User: The target is an acyl-CoA thioester hydrolase from Bacillota.

Target sequence: MITVVEKVRFYETDMMGIAHHSNHIRWFECGRCEYLAAAGIDLFALLDQGISYPIKSVSCEYISPINYADTIDIETRLVKLSRAQMVFSYRIVHHDDHRLLATGTTQNVFAHKDSGKVARLDEADYKKLQAMYAEDKAAAQAGGGVHGT

Starting binder: EELIAERELRDDDDEVEFVFEMDGGFTVTLRWRRDPDDGDRWRFSFRAERNDGEDDDDDLDFRADDEFLPALIDRLSRLFRALLARRR

The two are predicted to dock like this:
């Protein structure tokens, strides 16, 4: 699991100071990018190879409003992994009082940027993700239940 | 859209779900459930997914579309603002 700490910016809120619902998807992306970096995946090297990981599916549950100047924790776990795809689970938690603010998932498919067709990770990168995936699976099983905590 | 929002605000339901197709081959599921801590409040969730092909690695029939995520974000932003305007 990787946790990213972000401060909600004024440009991320409406005129009432409440974060736009689109920001949650961008915050998930921040968590996903840091997850890949922590696994040792060189994101710029992937991009130079013409490989991206677009969304095939996304979900979000909006539990509580997120306000301007809130500090949030974006918790990202890998819940499914193959050479062609990743499925991430996200939790957005208020940094100071630990309230759950939102949850979500993304299914990311590796794709060639020029053709848009499915690509596959090389062995080295796949093994790096497998190590973090195994830790996330072990933590979920040690938690004694479904991911709904 | 406006009909979905109107129906989703009725007190008779514990859970309301709508499924519809967007341009470009996406299925969007919108779901409202009563907040377990405050039965007068509703929690909104969505799921959006592409309809193309299998999820199996060897049979994935997927083509990247740069417009999917921006279109989804725009639609959800308009929908949620309309719902918030009704919850005064």
């Amino acid at each position: 699991m990787i946790t990213v700490v972000e401060k909600v910016r004024f440009y991320e809120t409406d005129m009432m100071g409440i974060a736009h619902h689109s920001n949650h998807i961008r915050w998930f992306e921040c968590g996903r990018c840091e997850y890949l970096a922590a696994a040792g995946i060189d994101l710029f090297a992937l991009l130079d190879q013409g490989i991206s990981y677009p969304i095939k599916s996304v979900s979000c549950e909006y539990i509580s409003p997120i306000n301007y100047a809130d500090t949030i924790d974006i918790e990202t776990r890998l819940v499914k992994l193959s050479r062609a795809q990743m499925v991430f689970s996200y939790r957005i938690v208020h940094h100071d009082d630990h309230r759950l603010l939102a949850t979500g998932t993304t299914q990311n498919v590796f794709a060639h940027k020029d053709s848009g067709k499915v690509a596959r990770l090389d062995e080295a990168d796949y093994k790096k993700l497998q190590a973090m995936y195994a830790e996330d699976k072990a933590a979920a099983q040690a938690g004694g239940g479904v991911h709904g905590t | 859209e406006e009909l979905i929002a109107e129906r989703e605000l009725r007190d008779d339901d514990d859970e309301v779900e709508f499924v519809f197709e967007m341009d470009g081959g996406f299925t969007v599921t919108l779901r409202w459930r009563r907040d377990p801590d405050d039965g007068d409040r509703w929690r909104f969730s969505f799921r959006a997914e592409r309809n193309d092909g299998e999820d199996d690695d060897d049979d994935l029939d997927f083509r990247a579309d740069d417009e999917f995520l921006p279109a989804l974000i725009d639609r959800l932003s308009r929908l949620f603002r309309a719902l918030l305007a009704r919850r005064r």

Advisor: All structures and changes in binding described here are computed predictions, not measurements.

User: The first candidate edits the binder with E49P, F68I and L72M. Strand residue E49 rests against target S57, while helix residues F68 and L72 meet target I55 and, faintly, V58. What happens?

Advisor: Predicted binding is sharply reduced, and the model finds no reliable placement for the binder. Proline lacks a backbone NH and may disrupt the strand that pairs with the target, though the helix edits could contribute.

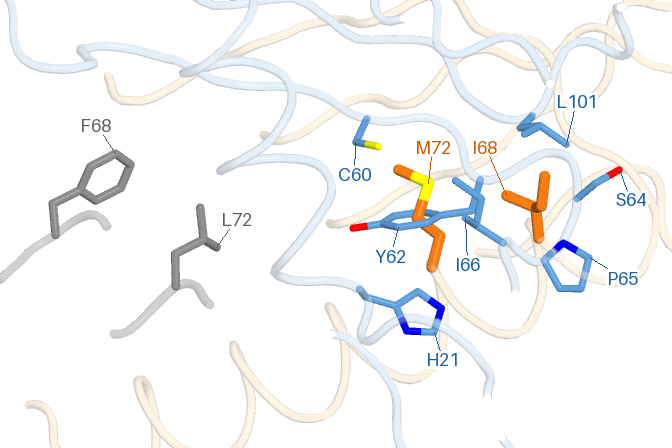
L72M and F68I overlaid on the earlier pose near target H21, C60 and Y62, with old side chains gray, new ones orange and target residues blue. Throughout, dashed lines are the polar contacts of just the one model drawn; only those that persist from model to model count as bonds in the text.

User: What about F44L, F62E and A64H? F44 pairs backbones with target Y62. In a loop, F62 touches target P54, K56 and V109, and A64 touches P54 and G116.

Advisor: Predicted binding is improved, making this the parent sequence. L44 keeps the pairing and also reaches target H21, while both loop positions lose most of their contact. Leucine may fit better between the two target rings, but no edit is tested alone.

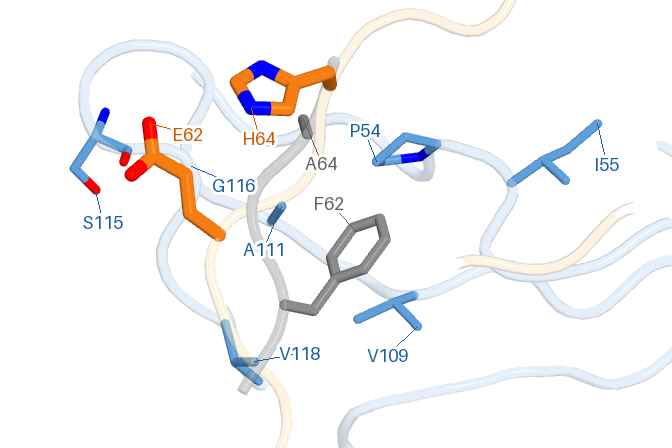
F62E and A64H near target P54, V109 and G116.

User: Next come F26K, L44K, S45P and D57E. On the strands, F26 grazes target I55 and K56, L44 meets H21 and Y62, and S45 meets E61. Loop residue D57 has no lasting contact.

Advisor: The candidate ranks far lower, with no trustworthy complex. Two charges replacing hydrophobic residues, plus a proline in the pairing strand, could disturb both fold and interface.

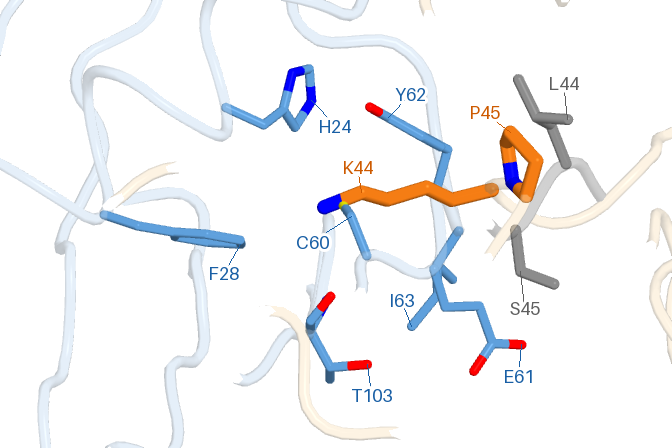
L44K and S45P overlaid on the earlier pose near target E61 and Y62.

User: And R47H, E62G, S77V and L83E? Strand residue R47 touches target S59, and E62 brushes G116. On the helix, S77 hydrogen-bonds to target H21, while L83 is unengaged.

Advisor: This is a predicted gain and becomes the parent sequence. The binder repositions: H47 bonds to the backbone of target V58, V77 lies against H21, G62 skims P54 and E83 stays free. Binder R33 gains a salt bridge to target E61, although F46 loses contacts. Valine may suit the face of the histidine ring, but the credit cannot be divided.

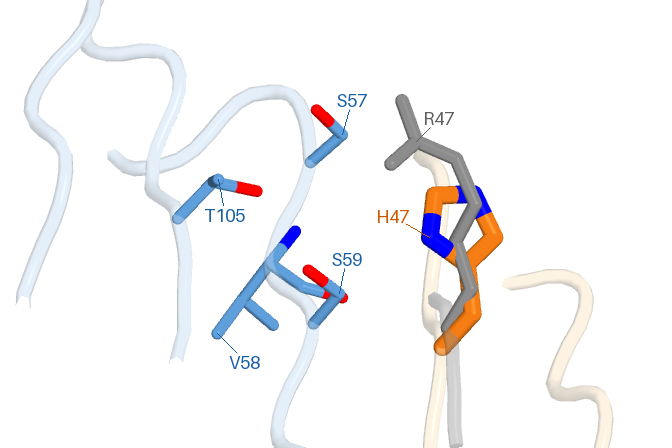
R47H beside target S57, V58 and S59.

User: How do R50Y and D66Y fare? Strand residue R50 bonds to the backbones of target I55 and K56. Loop residue D66 sits by target E29 and forms a salt bridge with R32.

Advisor: Predicted binding is essentially unchanged, so the parent sequence stays. Y50 keeps the backbone pairing with target K56, which needs no particular side chain. Y66 trades the charged neighbours for target I55 and K56, perhaps an even exchange.

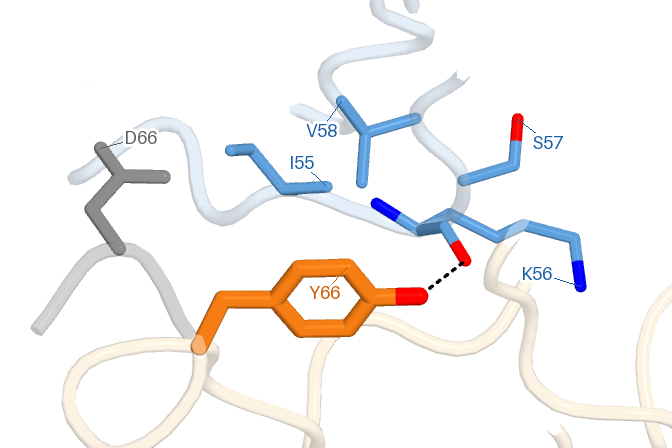
D66Y near target I55 and K56, with the old binder overlaid on the new pose.

User: What of D52E, D66E and I73T? Loop residue D52 forms a salt bridge with target K56, D66 has its bridge to R32, and helix residue I73 covers H21 and I25.

Advisor: Together they are expected to hurt. Both salt bridges disappear, and T73 touches target S22 and I25. Keeping a charge may not suffice when its reach changes, and threonine offers less hydrophobic surface than isoleucine.

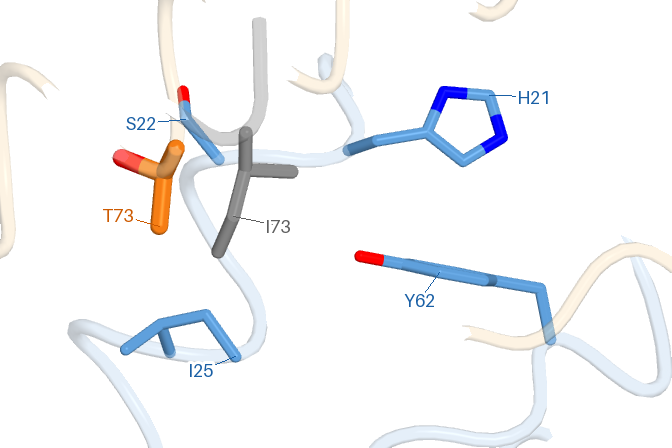
I73T among target H21, S22 and I25.

User: Consider R43H, L60Q, D65T and P70A. Strand residue R43 bridges to target E61 and touches I63. Loop residues L60 and D65 contact target P54, V109 and G116, and P54 and I55, respectively. Helix residue P70 meets S22 and R26.

Advisor: The candidate ranks about level and is not kept. H43 swaps the salt bridge for a bond to the backbone of target I63. Q60 lets go, T65 retains I55, and A70 adds I25. The lost contacts may be dispensable or offset by the new ones.

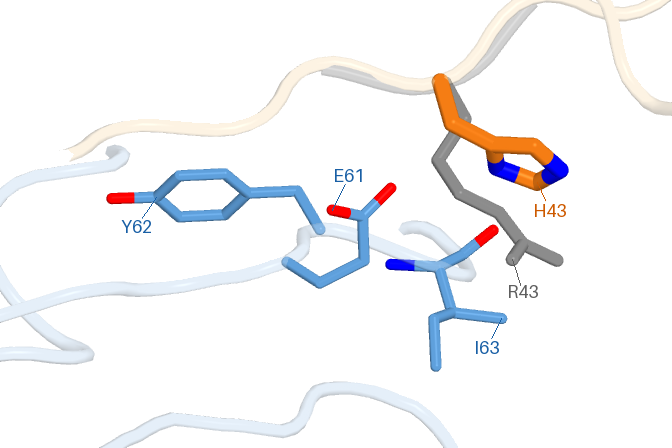
R43H beside target E61, Y62 and I63.

User: What about G24D, in a loop clear of the target, with R50F, where arginine bonds to target I55 and K56?

Advisor: No real change is predicted, and the parent sequence stands. D24 stays clear, and F50 still pairs with target K56. As with tyrosine, the backbone seems to do the work.

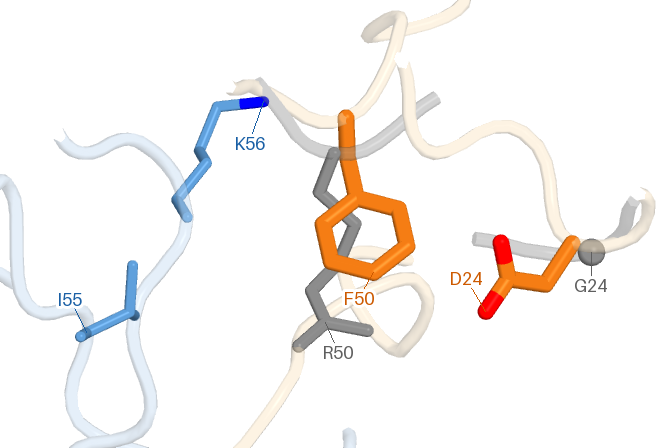
R50F and G24D, with target I55 and K56.

User: Now L44N, R50Q and D61S. L44 lies against target H21 and Y62, R50 pairs with K56, and loop residue D61 only brushes P54 and G116.

Advisor: The model makes this much less likely to bind. N44 hydrogen-bonds to target H21 and keeps Y62, Q50 still pairs with K56, and S61 remains marginal. Since position 50 tolerates other residues, the likelier cause is N44, whose hydrogen bond may poorly replace leucine's nonpolar contact.

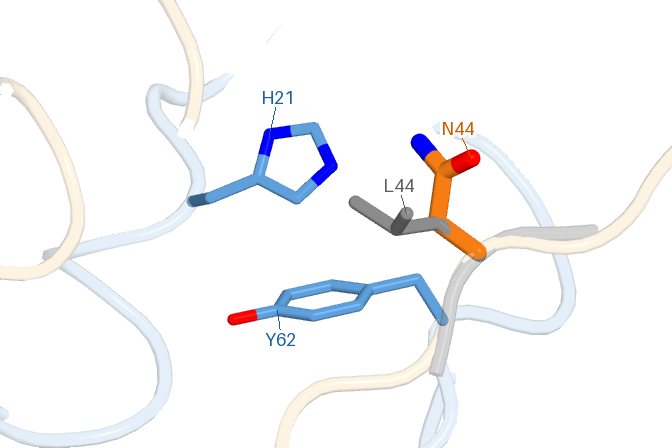
L44N with target H21 and Y62.

User: And E49L, R50D and P70M? E49 touches target S57, R50 bonds to I55 and K56, and P70 meets S22 and R26.

Advisor: Predicted binding holds steady, so these edits are left behind. L49 only skims the target, D50 preserves the K56 pairing, and M70 adds I25. Even reversing the charge at position 50 appears tolerable.

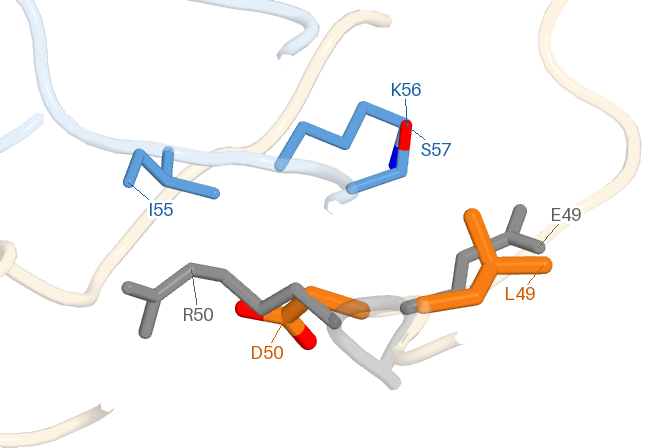
R50D and E49L near target K56 and S57.

User: What do F26W and D58E do? F26 now rests on target I55, and loop residue D58 grazes G116 and K117.

Advisor: They are expected to help, and this becomes the parent sequence. W26 stays on target I55, while E58 loses contact. Binder F46 gains target I25, S59 and C60, but it does so in level-ranking candidates too, and H47 loses its backbone bond. The larger ring may cover I55 better, though the contacts do not settle it.

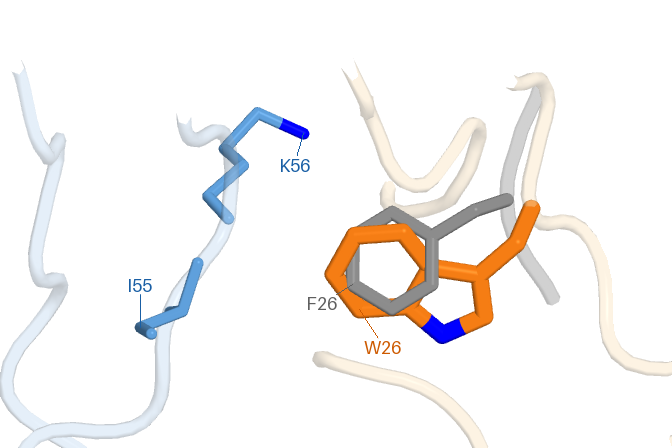
F26W beside target I55 and K56.

User: Next are D61V, R63N and H64A, all at loop positions that currently have no lasting contact with the target.

Advisor: This is a predicted loss. V61 touches target V109, A111 and V118 and pairs with G116, while N63 and A64 make only glancing contact. The added contacts do not explain the decline.

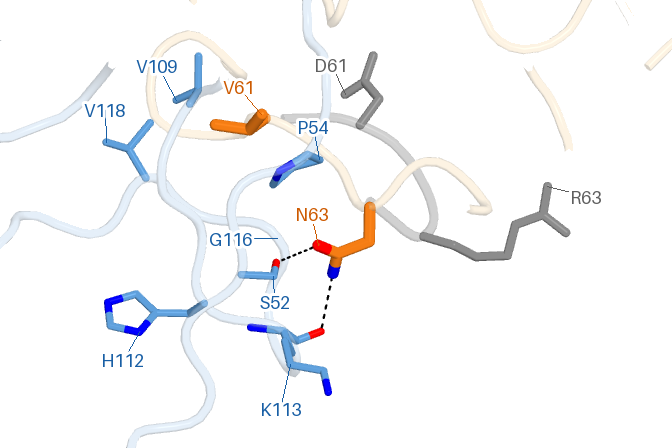
D61V and R63N near target V109, K113 and G116, with the old binder overlaid on the new pose.

User: What if only D61V and R63N are made in that unengaged loop, keeping H64?

Advisor: The candidate again ranks below the parent sequence, so the loss does not require H64A. V61 still reaches target V109 and G116, and N63 brushes K113. Drawing the loop onto the target might strain it.

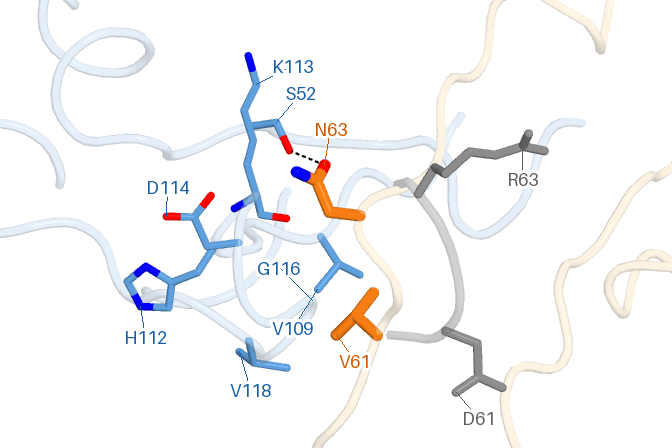
D61V and R63N by target V109 and G116, with the old binder overlaid on the new pose.

User: How about R33L and I73A? Strand residue R33 forms a salt bridge with target E61, and I73 sits against I25.

Advisor: Predicted binding falls steeply. L33 loses the target, A73 hardly reaches it, and binder L44 comes away from target H21. An earlier candidate improves despite losing that bridge, so I73A is the stronger suspect, probably leaving a hydrophobic gap.

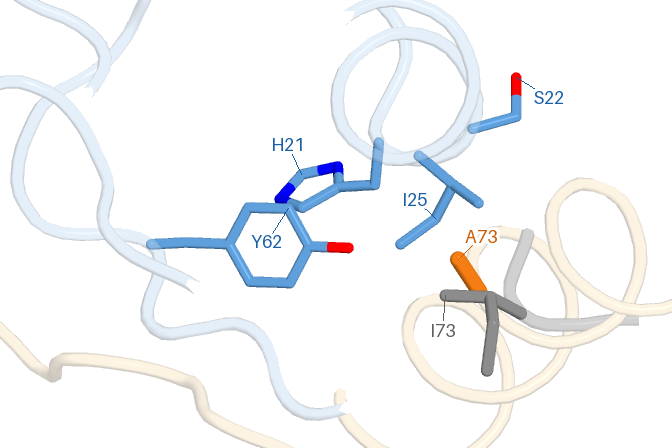
I73A among target H21, S22, I25 and Y62.

User: Then L44Y, H47R, A48L and D74L. L44 meets target H21 and Y62, H47 skims S57 to S59, strand residue A48 pairs with V58, and helix residue D74 touches S22.

Advisor: These are expected to hurt badly. Y44 hydrogen-bonds to target H21, R47 touches S59, L48 presses against V58, and L74 disengages. The binder moves, with W26 leaving target I55 and F46 leaving V58. Extra bulk at 44 and 48 may crowd the interface.

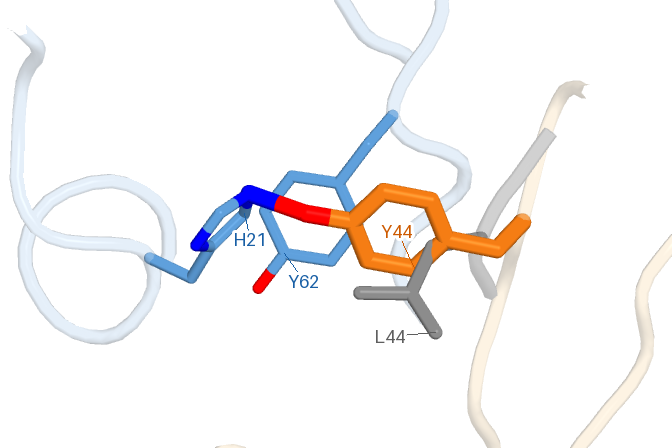
L44Y with target H21 and Y62.

User: What about R33N, A48S, E49N and L69A? R33 bridges to target E61, A48 pairs with V58, E49 touches S57, and helix residue L69 covers I55.

Advisor: The candidate is far less likely to bind, by the model, which cannot place it with confidence. Trimming L69 and making position 48 polar may weaken the hydrophobic contact between strand and helix and the target, but no single cause is established.

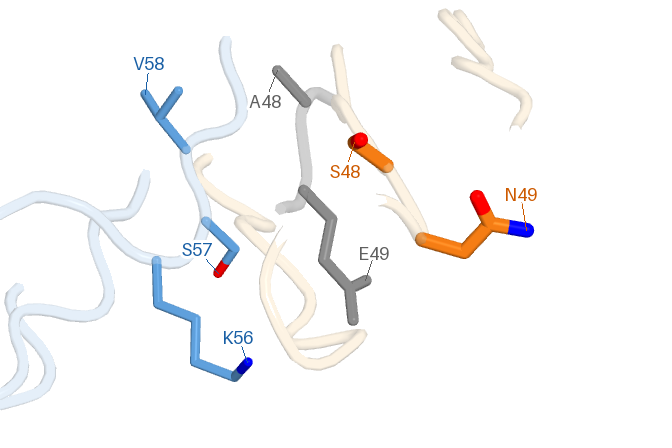
A48S and E49N overlaid on the earlier pose near target S57 and V58.

User: And R43E with A71Q? R43 bridges to target E61 and touches I63, while helix residue A71 is unengaged.

Advisor: Predicted binding is reduced. Q71 stays free, and E43 keeps target I63 but puts a negative charge beside E61. Histidine is tolerated here in another candidate, so repulsion is a likelier reason than the missing bridge alone.

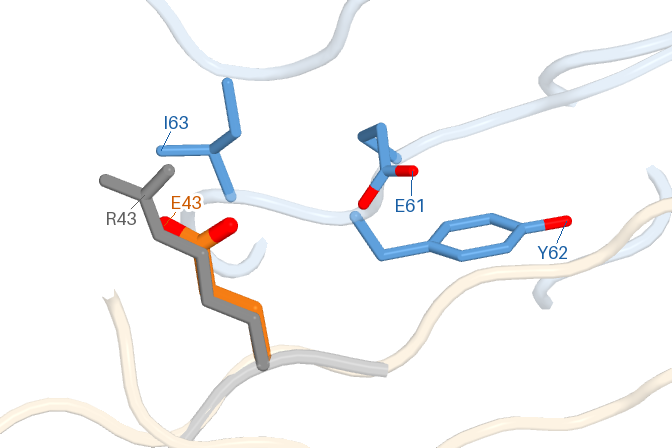
R43E beside target E61 and I63.

User: Which design ranks highest overall, and what does this target want?

Advisor: The best is the parent sequence carrying F26W, F44L, R47H, D58E, F62G, A64H, S77V and L83E. It ranks far above the start, with a confidently modelled interface.

Final binder: EELIAERELRDDDDEVEFVFEMDGGWTVTLRWRRDPDDGDRWRLSFHAERNDGEDDDEDLDGRHDDEFLPALIDRLVRLFRAELARRR

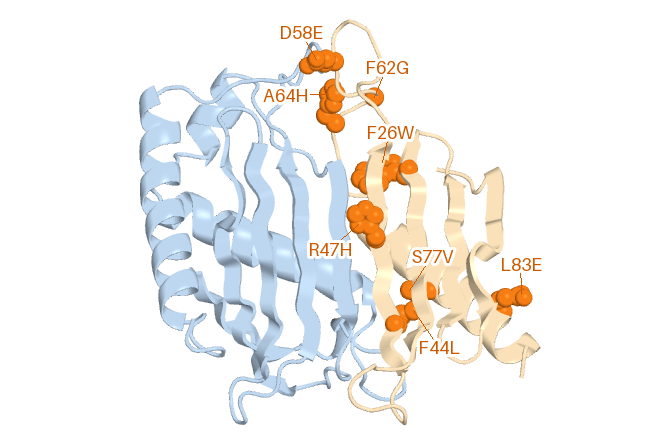
The whole final complex, with the target pale blue, the binder pale orange and side chains that differ from the start as orange spheres.

The predictions favor a strand whose positions 44, 46, 48 and 50 pair with the backbones of target Y62, C60, V58 and K56. They favor leucine at 44, with phenylalanine retained at 46 and a small alanine at 48, while 50 accepts varied side chains. Hydrophobic residues complete the interface: binder W26 and L69 on target I55, I73 on I25, and V77 on H21. At the edges, binder R33 and R43 complement target E61, and D52 complements K56.

The predictions disfavor proline in the pairing strand, polar groups at 44, smaller side chains at 73, a negative charge at 43, and added loop contact through D61V with R63N. Because every candidate combines edits, these single-position preferences remain inferences.